Biochemist: The target is an anti-sigma factor antagonist from Micrococcales: MGRLRPRGVERDHPGRALSWPQGPVHRRKADRPVNLTVTSGSAYAVIALEGRLTAPGVPRLRSAISELVDGGSNRVVIDLAGTEFVDSSGLGALIGGLKSARLAGGDLRIARVTEPVRRVLKLTNLDRVLREYDTVEAAFDER

The starting minibinder is: DEYYDIIKFLIELAIKSKNPEIRKKASKILEKLEKVTNKEEFYAVQKEFNELLEDFDFFEIFEAI

The predicted pose of the binder on its target:
């Protein structure tokens, strides 16, 4: 058996009490890039996401953040009101964006986070570095 | 499932840090994660990773991203 682990890990872990349902077939076969809308302002820029933040959408999100930061917009709000799912690829894009914004002297903040995404952030302890805000305008209001 | 995969992904990023203490700690945490058999053990791994996140600078930990 060696040290190899199959995808989908059969070992007991925290989710084991739940049955191991087949994931939605639709998700495994085709996952669309998250829809992304950029609104630039003088105080901050907003990237609004609609849909699932997973691998297909990551290149566009990372490019949008990079273009804003390289263009001098180092204060970025990600509006997550339309996103009820994020995976490791999506989290990587948010963390990479946070890194880019902070290195440029700004910050990346998230707003209107849905409950499923909030649970992921809390369980991964990323809620300490990706501060969430109830509204987009509150994100940079005092900072 | 997705929480396991996400936590594993973050630990794997930490293993690529230029800081040898972060790499060493993250590697041990990953070994424990791969041996988890129940939720109590998983929460212990989460706690250890949380301590790593609190002890070191964010950019140092996730430098490879």
């Amino acid at each position: 058996m060696g040290r190899l682990r199959p995808r989908g890990v059969e070992r007991d872990h925290p989710g084991r009490a739940l049955s191991w349902p087949q994931g939605p077939v639709h998700r495994r076969k085709a996952d669309r890039p998250v829809n992304l809308t950029v609104t630039s302002g003088s105080a901050y820029a907003v990237i609004a996401l609609e849909g699932r933040l997973t691998a297909p959408g990551v290149p566009r999100l990372r490019s949008a953040i990079s273009e804003l930061v390289d263009g001098g917009s180092n204060r970025v709000v990600i509006d997550l009101a339309g996103t009820e799912f994020v995976d490791s690829s999506g989290l990587g894009a948010l963390i990479g964006g946070l890194k880019s914004a902070r290195l440029a002297g700004g910050d990346l903040r998230i707003a209107r986070v849905t409950e499923p995404v909030r649970r992921v952030l809390k369980l991964t302890n990323l809620d300490r570095v990706l501060r969430e805000y109830d509204t987009v305008e509150a994100a940079f209001d005092e900072r | 499932d997705e929480y396991y995969d996400i936590i594993k992904f973050l630990i794997e990023l930490a293993i690529k840090s230029k800081n040898p203490e972060i790499r060493k700690k993250a590697s041990k945490i990953l070994e424990k994660l791969e041996k988890v058999t129940n939720k109590e053990e998983f929460y212990a791994v989460q706690k250890e990773f949380n301590e790593l996140l609190e002890d070191f600078d964010f950019f140092e930990i996730f430098e490879a991203i």

Where do they meet?

Structural biologist: Mainly along the target's helical stretches Ser88 to Arg102 and Arg119 to Val129, with adjoining loops. The binder's first, third and fourth helices supply most contacts. All structures here are computed, and the binding outcomes come from assessing their interfaces rather than from measurement.

Biochemist: What happens with arginine in place of the binder's Tyr3 and isoleucine in place of Glu63?

Structural biologist: This candidate is predicted to bind worse. Tyr3 normally lies against the target's Val120 and Leu123, while Glu63's backbone hydrogen-bonds to target Lys99. The new placement is uncertain. Arginine might be repelled by target Arg119, but either mutation could be responsible.

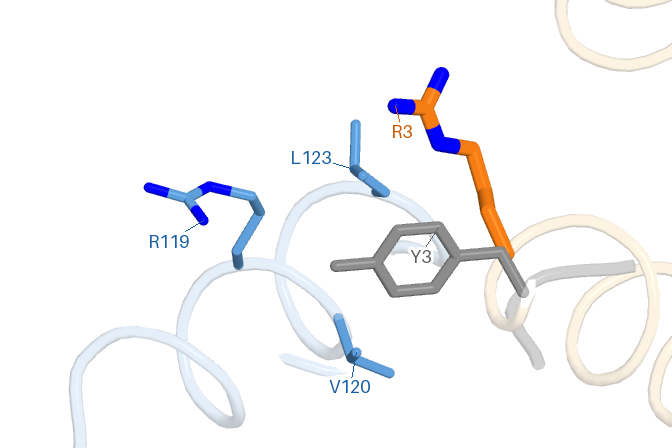
Arginine in place of Tyr3 near target Arg119, Val120 and Leu123, with the old side chain gray, the new orange and the target blue. In every panel, a dashed line is a polar contact in that particular model; the text counts only contacts that most of the models share.

Biochemist: And leucine in place of Ile6, with glutamate in place of Phe59?

Structural biologist: The predicted effect is negative, with no reliable binding geometry. Ile6 nestles among target residues including Leu91, Val120 and Thr124, where branching may matter. Phe59 rests on the target's Lys99 and Arg102, but offering them an acid brings no net gain here.

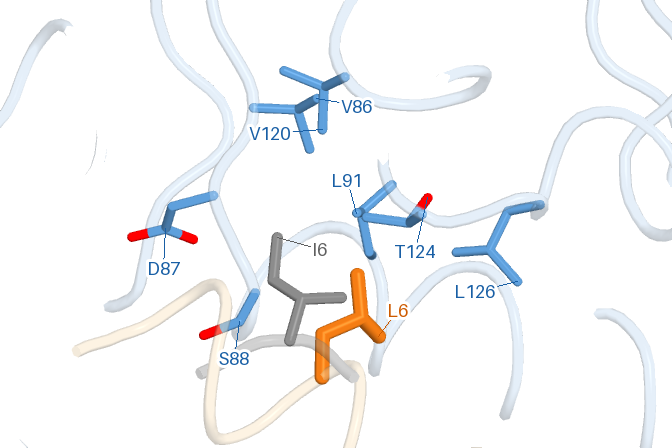
Leucine in place of Ile6 among target Ser88, Leu91, Val120 and Thr124.

Biochemist: Tryptophan in place of Phe58 and leucine in place of Phe59?

Structural biologist: The modelled interface improves greatly, making this the baseline. Phe58 touches the target's Ile95 and Val129; tryptophan also reaches Leu98 and Lys99. Leu59 keeps target Lys99 but gives up Arg102. The larger ring plausibly covers more hydrophobic surface, though both mutations arrive together and the binder shifts.

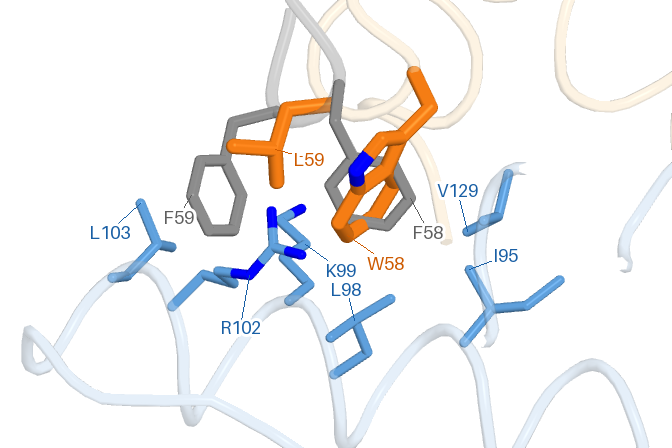
Tryptophan in place of Phe58 and leucine in place of Phe59 beside target Ile95, Leu98, Lys99, Arg102 and Val129.

Biochemist: What about alanine in place of Lys8 and asparagine in place of Val36?

Structural biologist: They are expected to hurt badly. Neither original residue consistently touches the target, and the candidate cannot be placed confidently, so contacts offer no explanation.

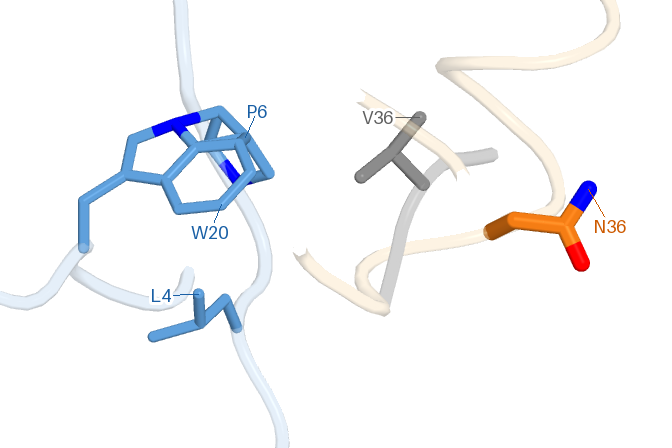
Asparagine in place of Val36, overlaid on the baseline pose near target Leu4, Pro6 and Trp20.

Biochemist: Tyrosine in place of both Phe9 and Phe42?

Structural biologist: That is computed to be strongly unfavorable. Phe9 lies over the target's Ser88 and Gly92, and Phe42 meets target Trp20. Either added hydroxyl might be awkward to bury, but the new geometry is too uncertain to tell.

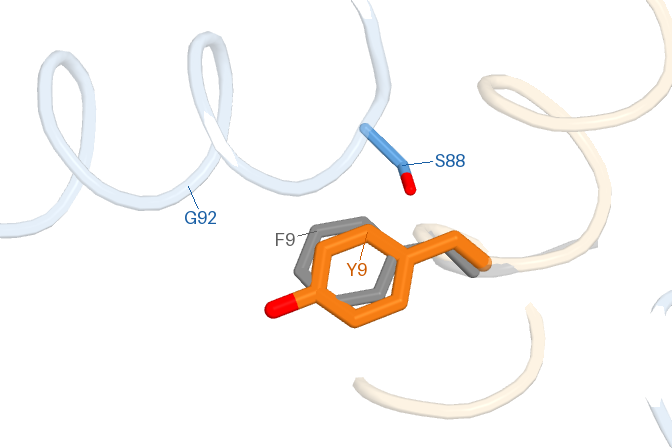
Tyrosine in place of Phe9, overlaid on the baseline pose beside target Ser88 and Gly92.

Biochemist: Glutamate in place of Thr37?

Structural biologist: The predicted effect is neutral, so the baseline stays. The binder shifts, but neither side chain at this loop position makes a lasting target contact.

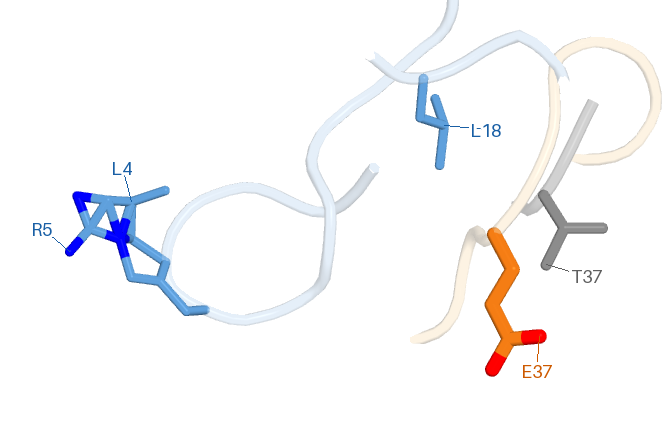
Glutamate in place of Thr37 near target Leu4, Arg5 and Leu18.

Biochemist: How about leucine in place of Phe9 and proline in place of Asn50?

Structural biologist: This candidate is predicted to bind much worse, without a dependable pose. It removes the flat ring over target Gly92 and the side chain against target Asn125. Proline could also disrupt the binder's third helix.

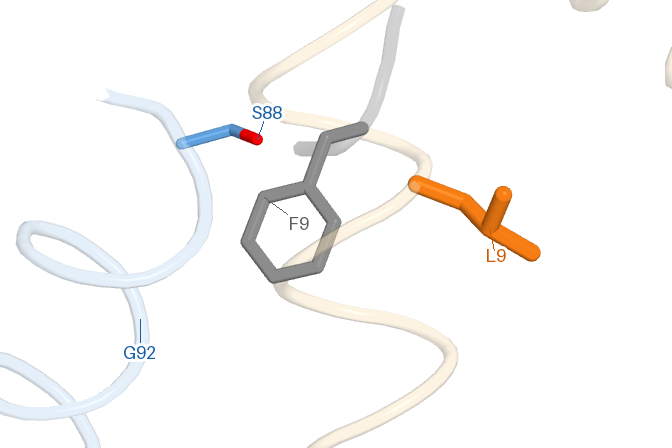
Leucine in place of Phe9 beside target Ser88 and Gly92.

Biochemist: Asparagine in place of Glu2 and tyrosine in place of Phe49?

Structural biologist: The predicted effect is strongly positive, and both join the baseline. Asn2 keeps glutamate's contact with target Phe85 and adds Asp87, perhaps more easily without a negative charge. Phe49 only grazes the target's Thr124 and Asn125, whereas tyrosine sits against Thr124 and hydrogen-bonds to its backbone. Either mutation could drive the gain.

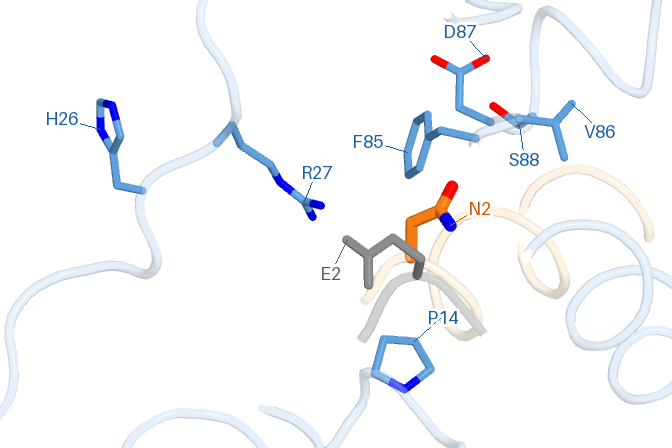
Asparagine in place of Glu2 near target Phe85, Val86, Asp87 and Ser88.

Biochemist: Glutamate in place of Asp1?

Structural biologist: Predicted binding is essentially unchanged, and the baseline stands. Aspartate brushes target Phe85; glutamate hydrogen-bonds to target Ser88 but approaches the like charge of Asp87. The binder's Ile6 also loses contacts, so gains and costs may cancel.

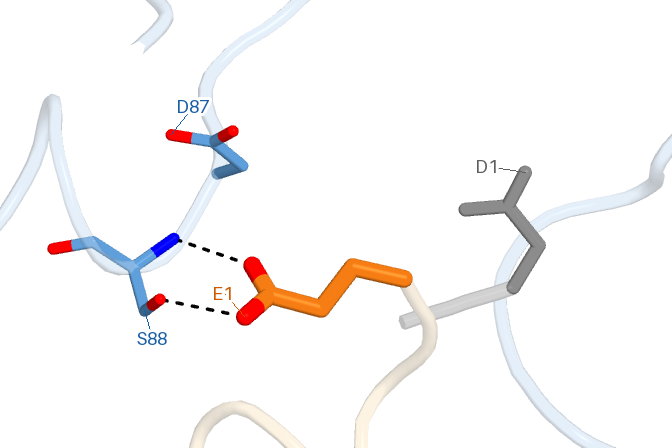
Glutamate in place of Asp1 beside target Asp87 and Ser88, with the old binder overlaid on the new pose.

Biochemist: Leucine in place of Val36 and alanine in place of Leu53?

Structural biologist: The modelled interface deteriorates sharply, leaving the placement unclear. Val36 has no regular target partner, while Leu53 leans on target Asn125. Alanine may be too short to substitute, though the loop mutation could matter too.

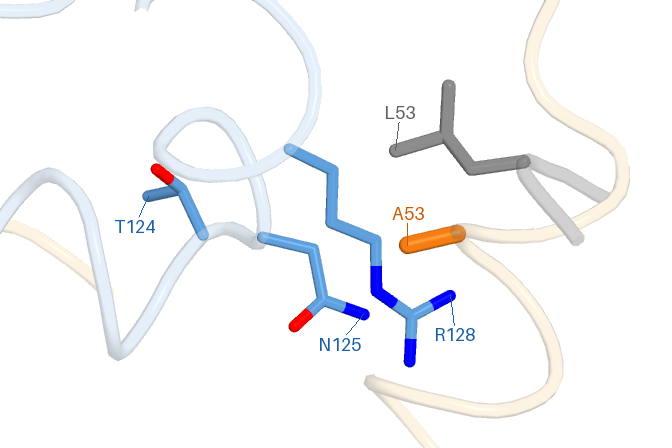
Alanine in place of Leu53 near target Thr124, Asn125 and Arg128.

Biochemist: Glutamate in place of Tyr43 and phenylalanine in place of Leu53?

Structural biologist: They are expected to make little difference, and neither is kept. Position 43 makes no consistent target contact either way. Phenylalanine preserves leucine's contact with target Asn125 and reaches Arg128, suggesting room for a larger hydrophobic group.

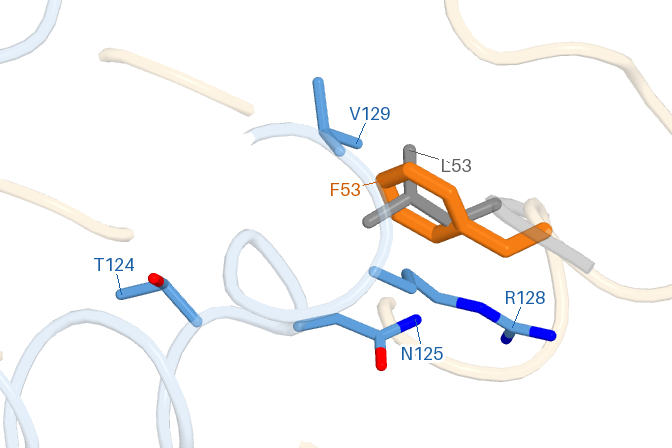
Phenylalanine in place of Leu53 near target Thr124, Asn125, Arg128 and Val129.

Biochemist: Lysine in place of Asn50 and phenylalanine in place of Trp58?

Structural biologist: The pair is computed to be unfavorable. Lys50 still touches target Asn125, but the backbone hydrogen bond disappears. Phe58 retains the target's Ile95, Leu98 and Val129 while losing Lys99. That fits a preference for the larger ring without isolating it.

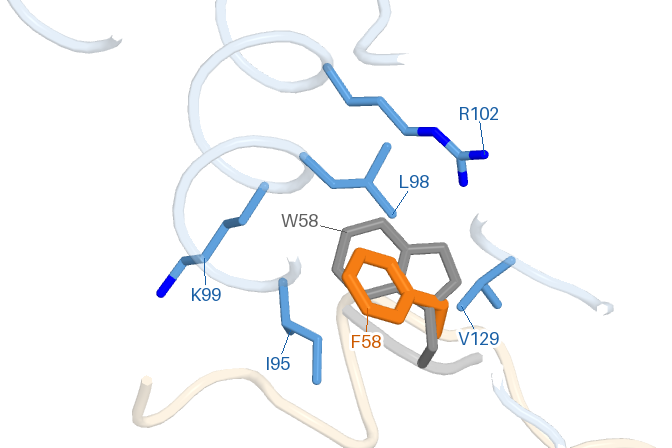
Phenylalanine in place of Trp58 beside target Ile95, Leu98, Lys99 and Val129.

Biochemist: Threonine in place of Phe9 and glutamine in place of Val36?

Structural biologist: The predicted effect is strongly negative. The binder adopts a different pose, with Thr9 off the target's Ser88 and Gly92. Position 36, previously unengaged, makes a backbone hydrogen bond to target Arg102, which apparently cannot compensate.

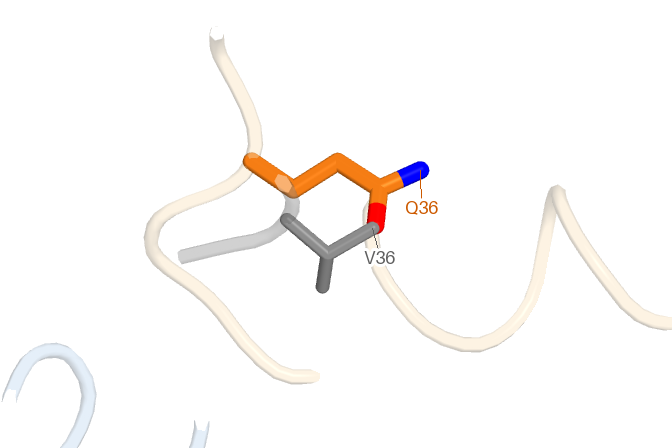
Glutamine in place of Val36, with the old binder overlaid on the new pose and no target residue close enough to draw.

Biochemist: Serine in place of Phe9 and leucine in place of Tyr43?

Structural biologist: This candidate is predicted to bind far worse. Ser9 hydrogen-bonds to target Ser88 but leaves Gly92, while position 43 remains unengaged. Glycine has no side chain, so it offers a flat surface that phenylalanine may cover especially well. Still, every Phe9 replacement so far has a companion mutation.

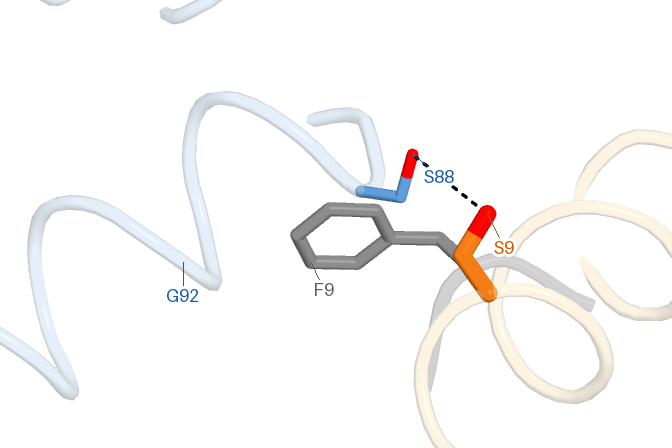
Serine in place of Phe9 beside target Ser88 and Gly92.

Biochemist: Glutamate in place of Ile7 and arginine in place of Gln46?

Structural biologist: These are expected to hurt severely, and no trustworthy pose emerges. Ile7 contacts target Thr124, and Gln46 hydrogen-bonds to the backbone of target Leu123. Charges may be poorly accommodated around this largely nonpolar patch.

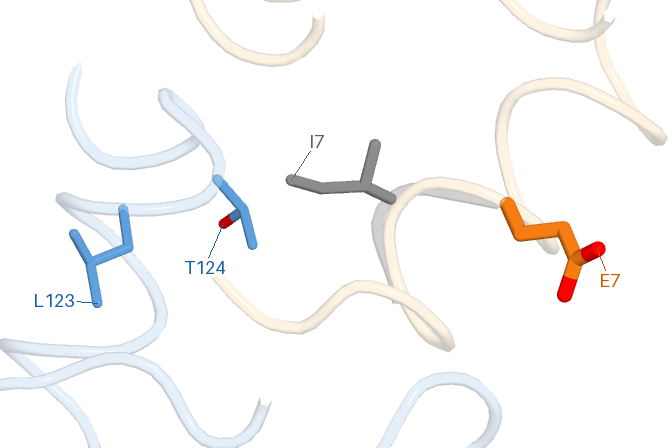
Glutamate in place of Ile7, overlaid on the baseline pose near target Leu123 and Thr124.

Biochemist: Aspartate in place of Tyr3?

Structural biologist: The candidate is predicted to bind better and becomes the baseline. Tyrosine touches the target's Val120 and Leu123; aspartate keeps Leu123 and forms a salt bridge with Arg119. As the binder shifts, its Ile6 picks up target Val120 but loses Leu91 and Thr124. Charge pairing is a likely reason for the gain, consistent with the earlier arginine result.

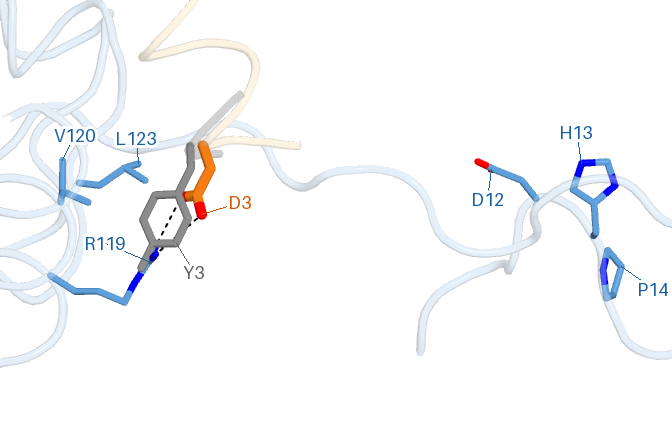
Aspartate in place of Tyr3 beside target Arg119, Val120 and Leu123.

Biochemist: Aspartate in place of Glu54?

Structural biologist: The modelled interface holds about level, so Glu54 stays. Both acids hydrogen-bond to target Asn125, suggesting that either length suffices.

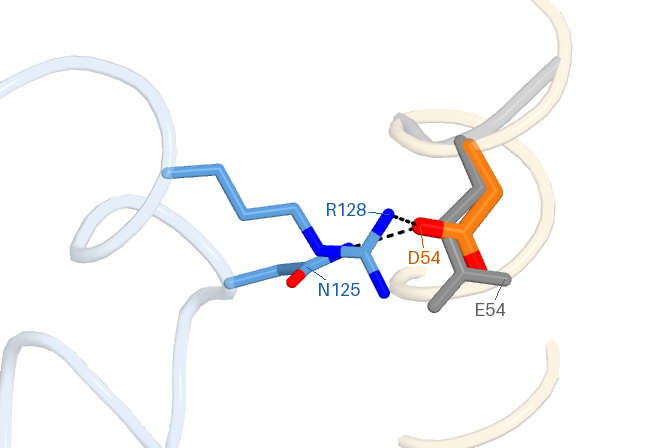
Aspartate in place of Glu54 near target Asn125 and Arg128, with the old binder overlaid on the new pose.

Biochemist: Which design is best overall?

Structural biologist: The one carrying Asn2, Asp3, Tyr49, Trp58 and Leu59. It is predicted to bind far better than the start, with a confidently modelled interface: DNDYDIIKFLIELAIKSKNPEIRKKASKILEKLEKVTNKEEFYAVQKEYNELLEDFDWLEIFEAI

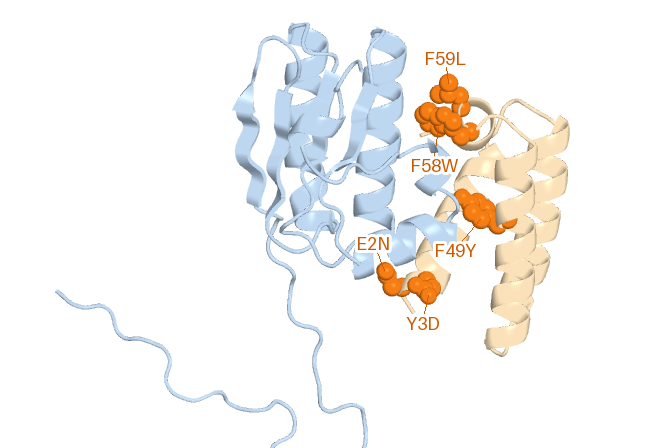
The final complex, with the target pale blue, the binder pale orange and side chains differing from the start as orange spheres.

Biochemist: So what does this target want?

Structural biologist: The predictions favor hydrophobic coverage edged with matching polar groups. On the binder's first helix, that means neutral Asn2 beside target Asp87, an acid at position 3 for target Arg119, nonpolar Ile6, Ile7 and Leu10 along the target's Val120, Leu123 and Thr124, and Phe9 over target Gly92.

On the third helix, they favor hydrogen-bonding side chains: Gln46 and Tyr49 for the target's backbone at Leu123 and Thr124, and an acid at position 54 for target Asn125, which Asn50 and a bulky residue 53 also contact. On the fourth, they favor Trp58 across the target's Ile95, Leu98, Lys99 and Val129, with Leu59 alongside.

They argue against replacing Phe9 or Val36, adding charges at positions 7 and 46, or putting arginine at 3, proline at 50 or alanine at 53. Those warnings all come from paired mutations, so individual blame remains uncertain.